The target is a DUF7079 family protein from an unclassified Thiomonas.

Target sequence: MRIQDLGNSMTPDDREFIWTQLADFFTTADVAAYADFPRLAEFPLRDLREIFFGEVAIVCGHNLLGTTPSLSEGFDPDWVKREARRVIARRARGVRGRAAYLASRLVYRCLCGGVWREVEAALARLPRRSAP

Starting minibinder: PLGPREFHAFLQALIVELARRVLGDPADFAEYQRRVAAMGPHLNLHNMLEILDDVLEEKERRQ

Computed backbone of the complex, before any changes:
Amino acid sequence: MRIQDLGNSMTPDDREFIWTQLADFFTTADVAAYADFPRLAEFPLRDLREIFFGEVAIVCGHNLLGTTPSLSEGFDPDWVKREARRVIARRARGVRGRAAYLASRLVYRCLCGGVWREVEAALARLPRRSAP
Amino acid sequence: PLGPREFHAFLQALIVELARRVLGDPADFAEYQRRVAAMGPHLNLHNMLEILDDVLEEKERRQ
Repeated sequence: MRIQDLGNSMTPDDREFIWTQLADFFTTADVAAYADFPRLAEFPLRDLREIFFGEVAIVCGHNLLGTTPSLSEGFDPDWVKREARRVIARRARGVRGRAAYLASRLVYRCLCGGVWREVEAALARLPRRSAP
Repeated sequence: PLGPREFHAFLQALIVELARRVLGDPADFAEYQRRVAAMGPHLNLHNMLEILDDVLEEKERRQ
């Protein structure tokens, strides 16, 4: 029986945490002041990057373009979670859903790279996480 | 050269034109436009394509 097999898997709660934390990087909120970077750093950077570009940027990337009302307080987390779940469900549903997903992913990957570099840099500066 | 805002707006316009041509029927296109408008500040390229797929599927079921 393996005690830490879960170290290679992500729970639904973990994924929802990641969605809501990363979404606020697309806003004018002062994410550096409140984000749980130590908890984010518990996940492999490759997994965070895949969730960021594969799910979050598709939902939130339009906000970088100043086309929405002010989000100085971040996104509604329930809205982020609903939309991310919808992205995942739709990309599995058939040829048109898959095509819409891939096209959107490509565009927002091109537009949102700077935000990802900001996330990556913030995580790279953390020491190895340990409980204070 | 287009900046990111202008490029995104261009892609939105392209998706709307695609919807007009693919749906054909003015009533179906009007319904598409109503759903797009209802998204308000949450409108993005992905949900514009999802709405088109939904309106297309509904049109196909009526035939």

Every structure and every claim about binding here comes from computational prediction, with nothing measured.

The first step changes the binder's E to F at position 57, and the computed result is far weaker binding. E57, on the third helix, only grazes the target's R96, and with F there the binder has no reliably predicted position on the target. Losing an acid near an arginine may hurt, but so faint a contact hardly explains the size of the drop.

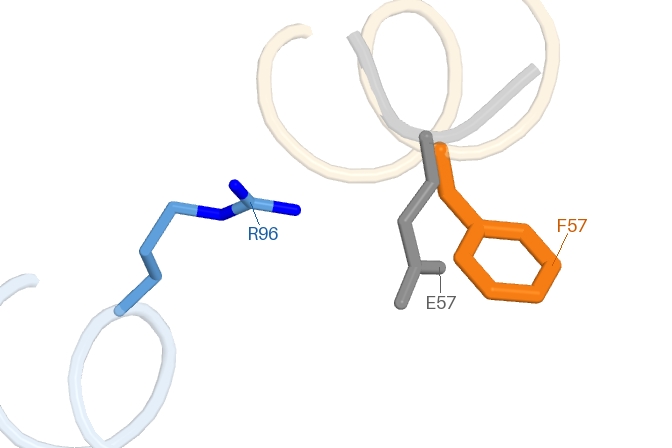
E to F at position 57 near the target's R96, with the old side chain in gray, the new one in orange and target residues in blue. These views use one predicted model apiece and draw its polar contacts as dashes; the text counts only contacts that most of the models share.

Next comes P to E at position 4, and this binder is predicted to bind far more weakly than the current lead, still the starting design. P4, on the first helix, brushes the target's L65 and L111. The variant cannot be placed with confidence. A charge may sit poorly beside these leucines, though that is a guess.

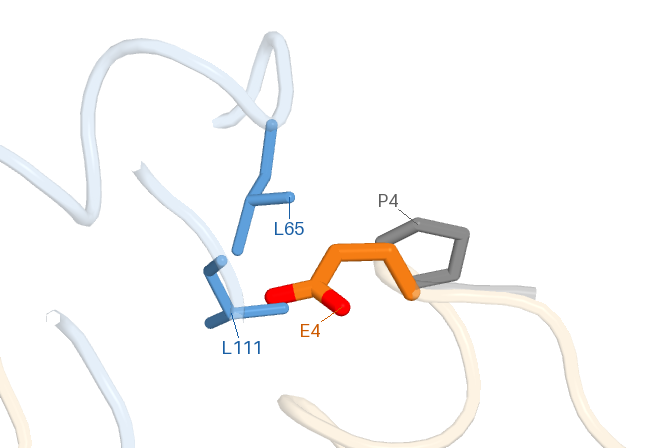
P to E at position 4, overlaid on the earlier design's pose, with the target's L65 and L111.

Swapping D to E at position 54 is expected to leave binding about the same. Both acids form a salt bridge with the target's R90, whose long, flexible side chain can presumably accommodate either length. D54 stays.

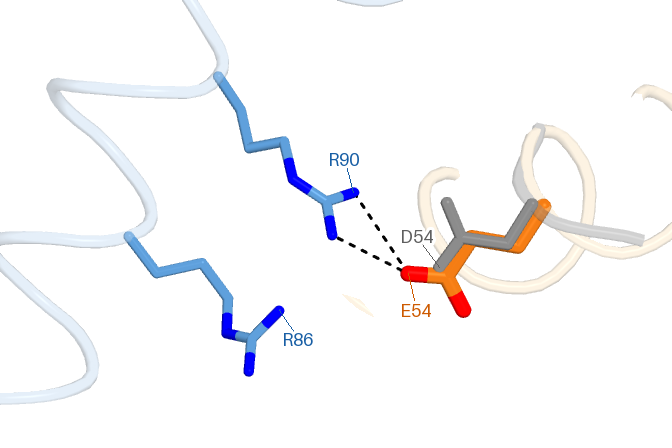
D to E at position 54, with the target's R86 and R90.

For H to F at position 46, the prediction is stronger binding. H46, on the third helix, rests against the target's I58, V87 and S104. F keeps those contacts, reaches the target's R90 and Y101, and adds a backbone hydrogen bond to S104. A larger, nonpolar ring probably suits this largely greasy pocket better than polar histidine does. The variant becomes the current lead.

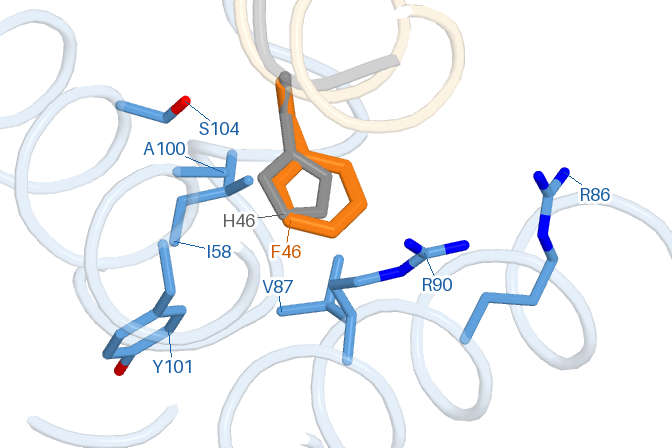
H to F at position 46, among the target's I58, V87, R90, Y101 and S104.

Modelled binding after L to M at position 2 and M to R at position 39 is stronger. Position 2 has no lasting contact with the target as either residue. M39, on the second helix, has none either, but R39 forms a salt bridge with the target's E83 while also approaching the like charge of its R86. The new pairing might help, but the mutations arrive together, so neither can claim the gain. Both carry forward.

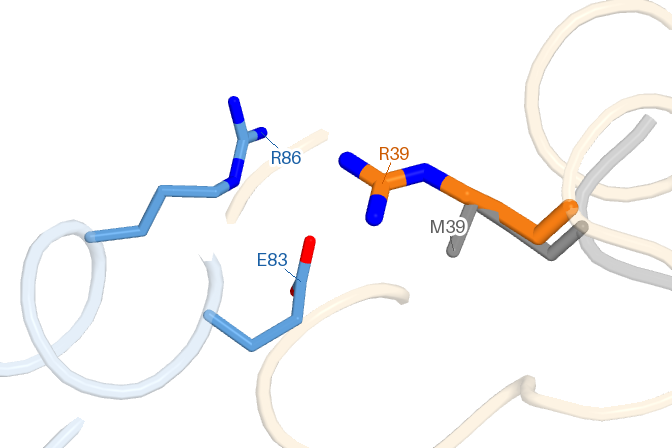
M to R at position 39, with the target's E83 and R86.

The variant with L to F at position 49 and E to Q at position 50 is predicted to bind about as tightly as the current lead. F49 lies against the target's A100, just as L49 does. Q50 gives up the salt bridges that E50 makes with the target's R86 and R90, but still touches both. Either those bridges add little or the two mutations offset each other. Neither is kept.

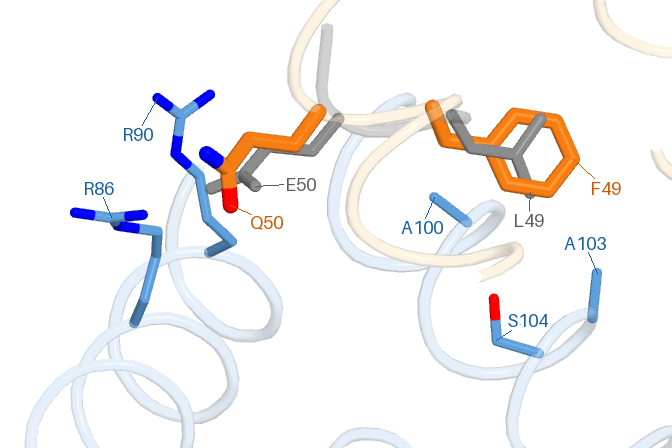
L to F at position 49 and E to Q at position 50, with the target's R86, R90 and A100.

With F to I at position 7, computed binding is essentially unaltered. Both side chains lean on the target's L111 from the first helix, which suggests that this contact needs some hydrophobic bulk but no aromatic ring. F7 remains.

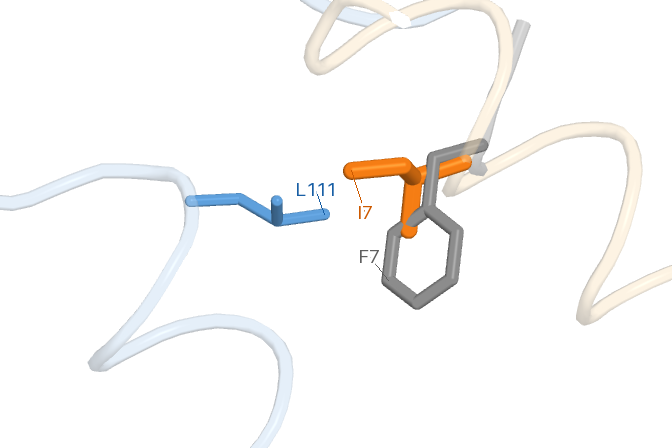
F to I at position 7, beside the target's L111.

The next step is N to S at position 44, and this binder is predicted to bind about as strongly as the current lead. N44, in the loop before the third helix, hydrogen bonds to the backbone of the target's I58 and V59 and touches its H62 and Y108. The shorter serine keeps only the H62 contact. Those hydrogen bonds look important but appear dispensable, perhaps because they largely replace bonds to water. The current lead keeps N44.

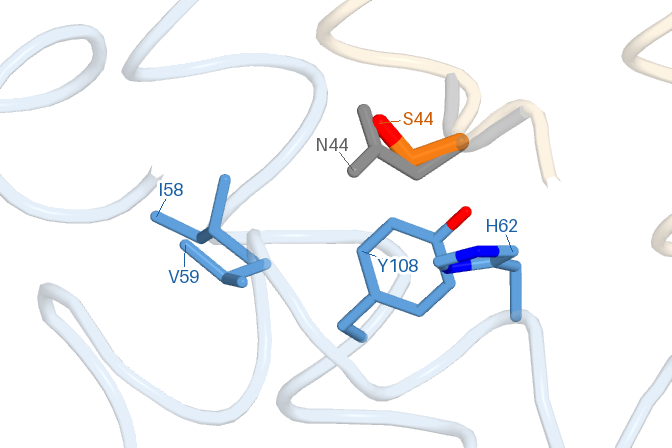
N to S at position 44, with the target's I58, V59, H62 and Y108.

Changing H to Y at position 42 should leave an equally good binder, according to the prediction. H42, in the same loop, hydrogen bonds to the target's H62 and nestles against its F75 and W79. Y42 leaves that aromatic pair for the target's T68 and bonds to H62 through its backbone. The trade seems to come out even, and H42 stays.

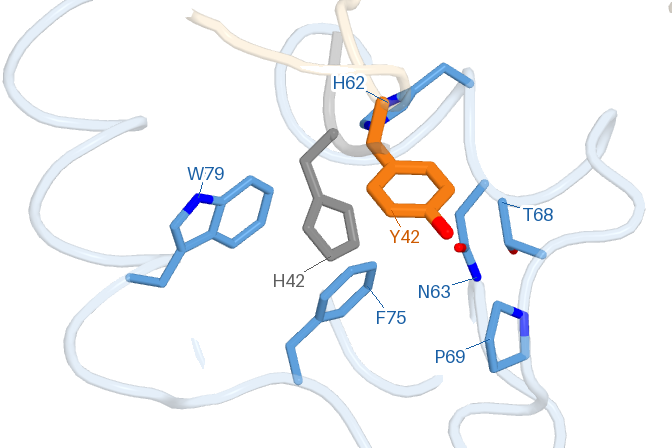
H to Y at position 42, with the target's H62, T68, F75 and W79.

For Q to M at position 12, the predicted effect is enhanced binding. Neither residue holds a contact with the target, and the binder's F46 actually loses its backbone hydrogen bond to the target's S104 and a contact with R86. The contacts therefore don't explain the gain. Methionine may help stabilize the binder's own helices. M12 joins the current lead.

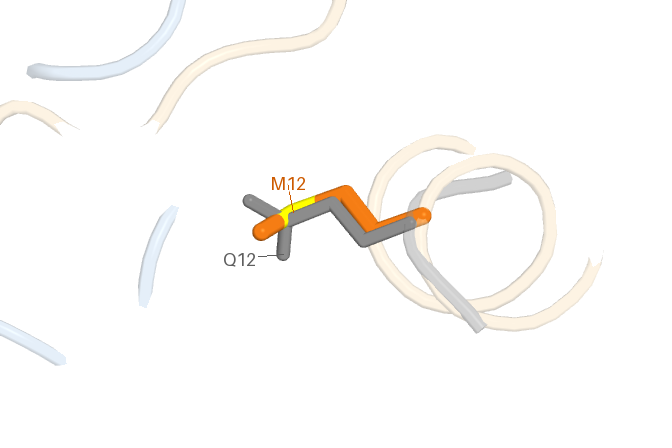
Q to M at position 12, with no target residue near enough to draw.

Predicted binding after H to T at position 8 is weaker. H8 sits among the target's H62, L65, Y108 and L111 and hydrogen bonds to Y108, whereas threonine reaches only L65. The binder's neighbouring R5 and F7 also lose their links to the target's G66 and L111. Threonine is probably too short to span this patch, and the mutation is dropped.

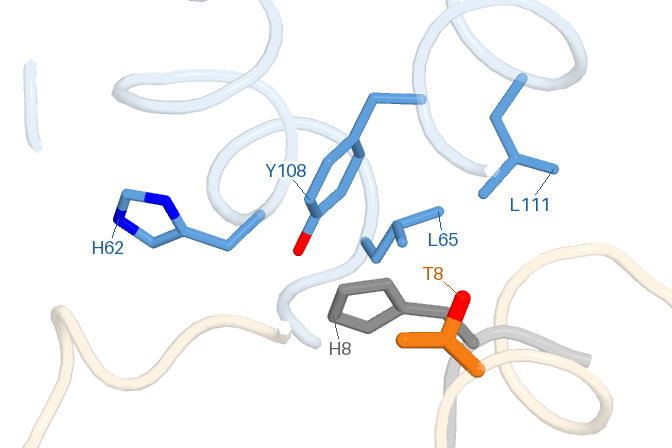
H to T at position 8, with the target's H62, L65, Y108 and L111.

The variant with E to A at position 50 is expected to bind about as tightly as the current lead. Alanine still touches the target's R90 but cannot form salt bridges with it or with R86, while the binder's D53 picks up one with the target's R93. Together with the earlier glutamine variant, this suggests that the charge at position 50 is optional, perhaps because nearby acids cover for it. E50 is retained.

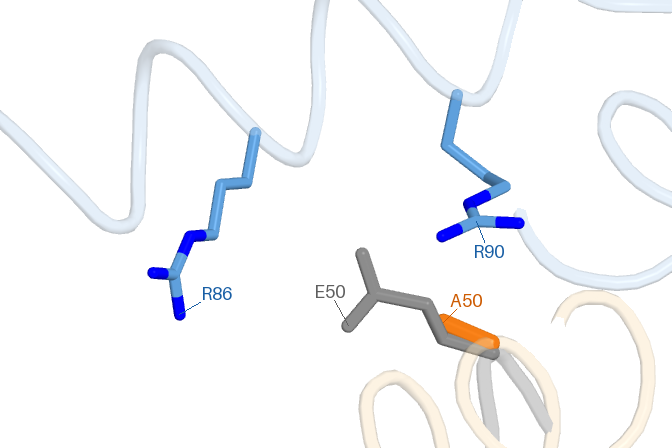
E to A at position 50, with the target's R86 and R90.

For F to V at position 7 together with N to F at position 44, the computed outcome is far weaker binding. V7 still meets the target's L111. F44 loses the hydrogen bonds to the backbone of the target's I58 and V59, and presses against those residues along with H62, W79 and E83. Serine loses the same bonds harmlessly, so crowding by the ring is a more plausible cause, although the valine may share the blame. Both mutations are discarded.

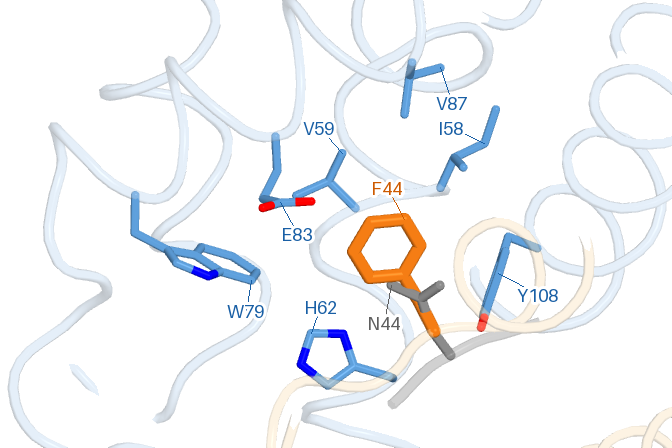
N to F at position 44, with the target's I58, V59, H62, W79 and E83.

With L to S at position 45, the binder is predicted to bind far more weakly than the current lead. L45, early in the third helix, covers the target's V107 and Y108. Serine still touches Y108 and keeps the backbone hydrogen bond to it, but no longer reaches V107. The binder's R5 and F7 lose their target contacts too. The leucine's hydrophobic bulk seems to anchor this region, and it stays.

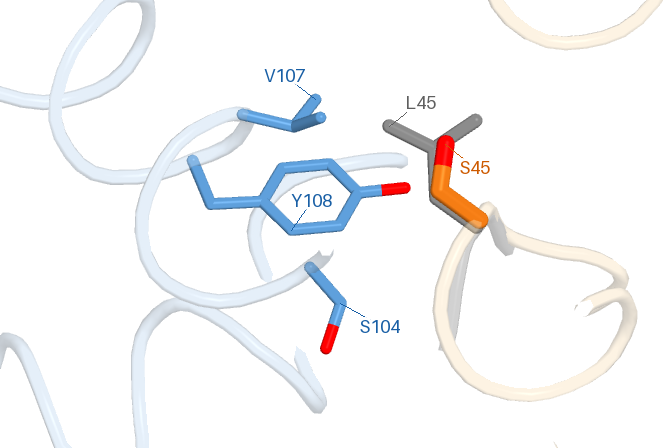
L to S at position 45, with the target's S104, V107 and Y108.

Swapping L to M at position 18 is expected to make a weaker binder. Neither residue on this stretch of the first helix engages the target, and the binder's N44 and F46 even gain contacts, so the interface offers no explanation. Leucine may fit the binder's own fold better. L18 is kept.

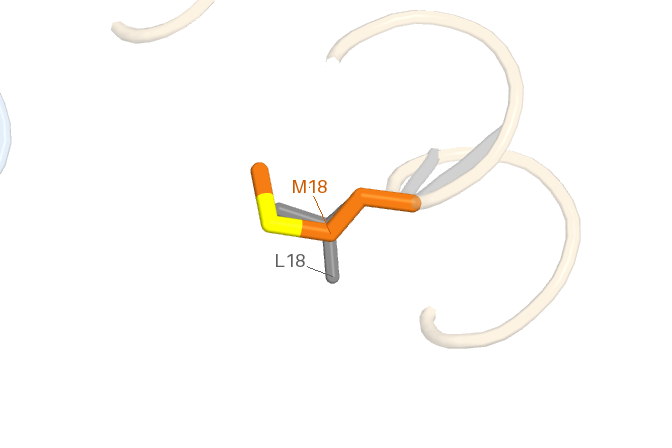
L to M at position 18, with no target residue close enough to show.

For P to Y at position 4 and R to Q at position 5, the prediction is no real change in binding. Y4 settles against the target's L111, which P4 only skims. Q5 keeps the contact R5 has with the target's L65 but loses the hydrogen bond to the G66 backbone. A gain and a loss may cancel. Proline is evidently replaceable here, hinting that the earlier drop reflects glutamate in particular. Neither mutation carries forward.

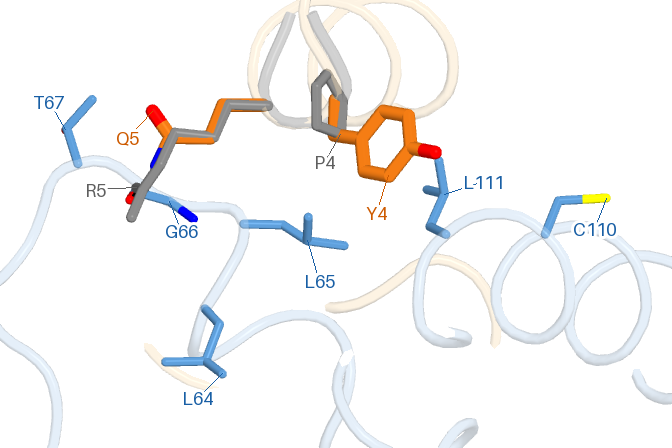
P to Y at position 4 and R to Q at position 5, with the target's L65, G66 and L111.

Modelled binding after D to E at position 53 is weaker. D53 forms salt bridges with the target's R90 and R96 and lies against R96. The longer glutamate keeps R90 but leaves R96, hydrogen bonding to the backbone of the target's A100 instead. The binder's L56 also loses touch with R96. Unlike position 54, this site seems to need the shorter acid, so D53 stays.

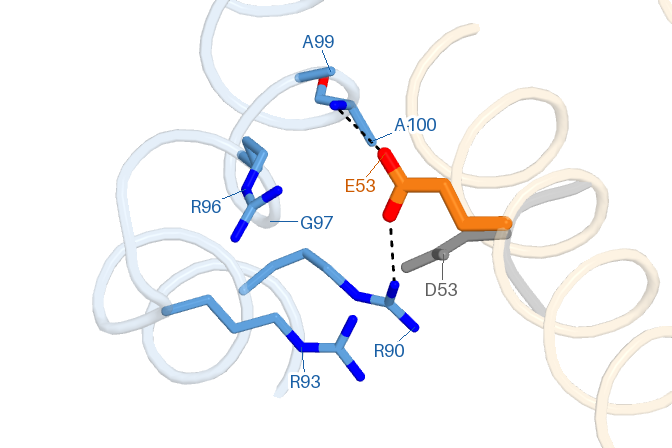
D to E at position 53, with the target's R90, R96 and A100.

The best design overall carries L to M at position 2, Q to M at position 12, M to R at position 39 and H to F at position 46. It is predicted to bind far better than the starting design, with a confidently modelled interface. In that model R39 remains near the target's R86, but its salt bridge with E83 is gone.

Final sequence: PMGPREFHAFLMALIVELARRVLGDPADFAEYQRRVAARGPHLNLFNMLEILDDVLEEKERRQ

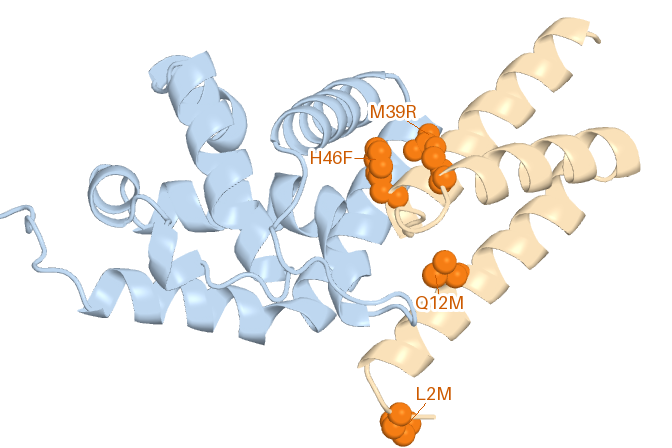
The final complex, with the target in pale blue, the binder in pale orange and the side chains that differ from the start as orange spheres.

The predictions favor a binder with a hydrophobic center: leucine at position 45 over the target's V107 and Y108, and phenylalanine at position 46 against its I58, V87, R90 and Y101. On the first helix, they favor histidine at position 8, which spans the target's L65, Y108 and L111, with F or I at position 7. Along the third helix, they favor acids facing the target's R90, R93 and R96, especially aspartate at position 53 and glutamate at 57, which pairs with R93 in the final model. Away from the interface, they prefer M12 and L18 for reasons the contacts don't reveal.

The models allow more freedom at binder positions 42, 50 and 54, and accept N or S at 44. They argue against small polar residues at 8 or 45, glutamate at 4 or 53, phenylalanine at 57 and, less certainly, a bulky ring at 44.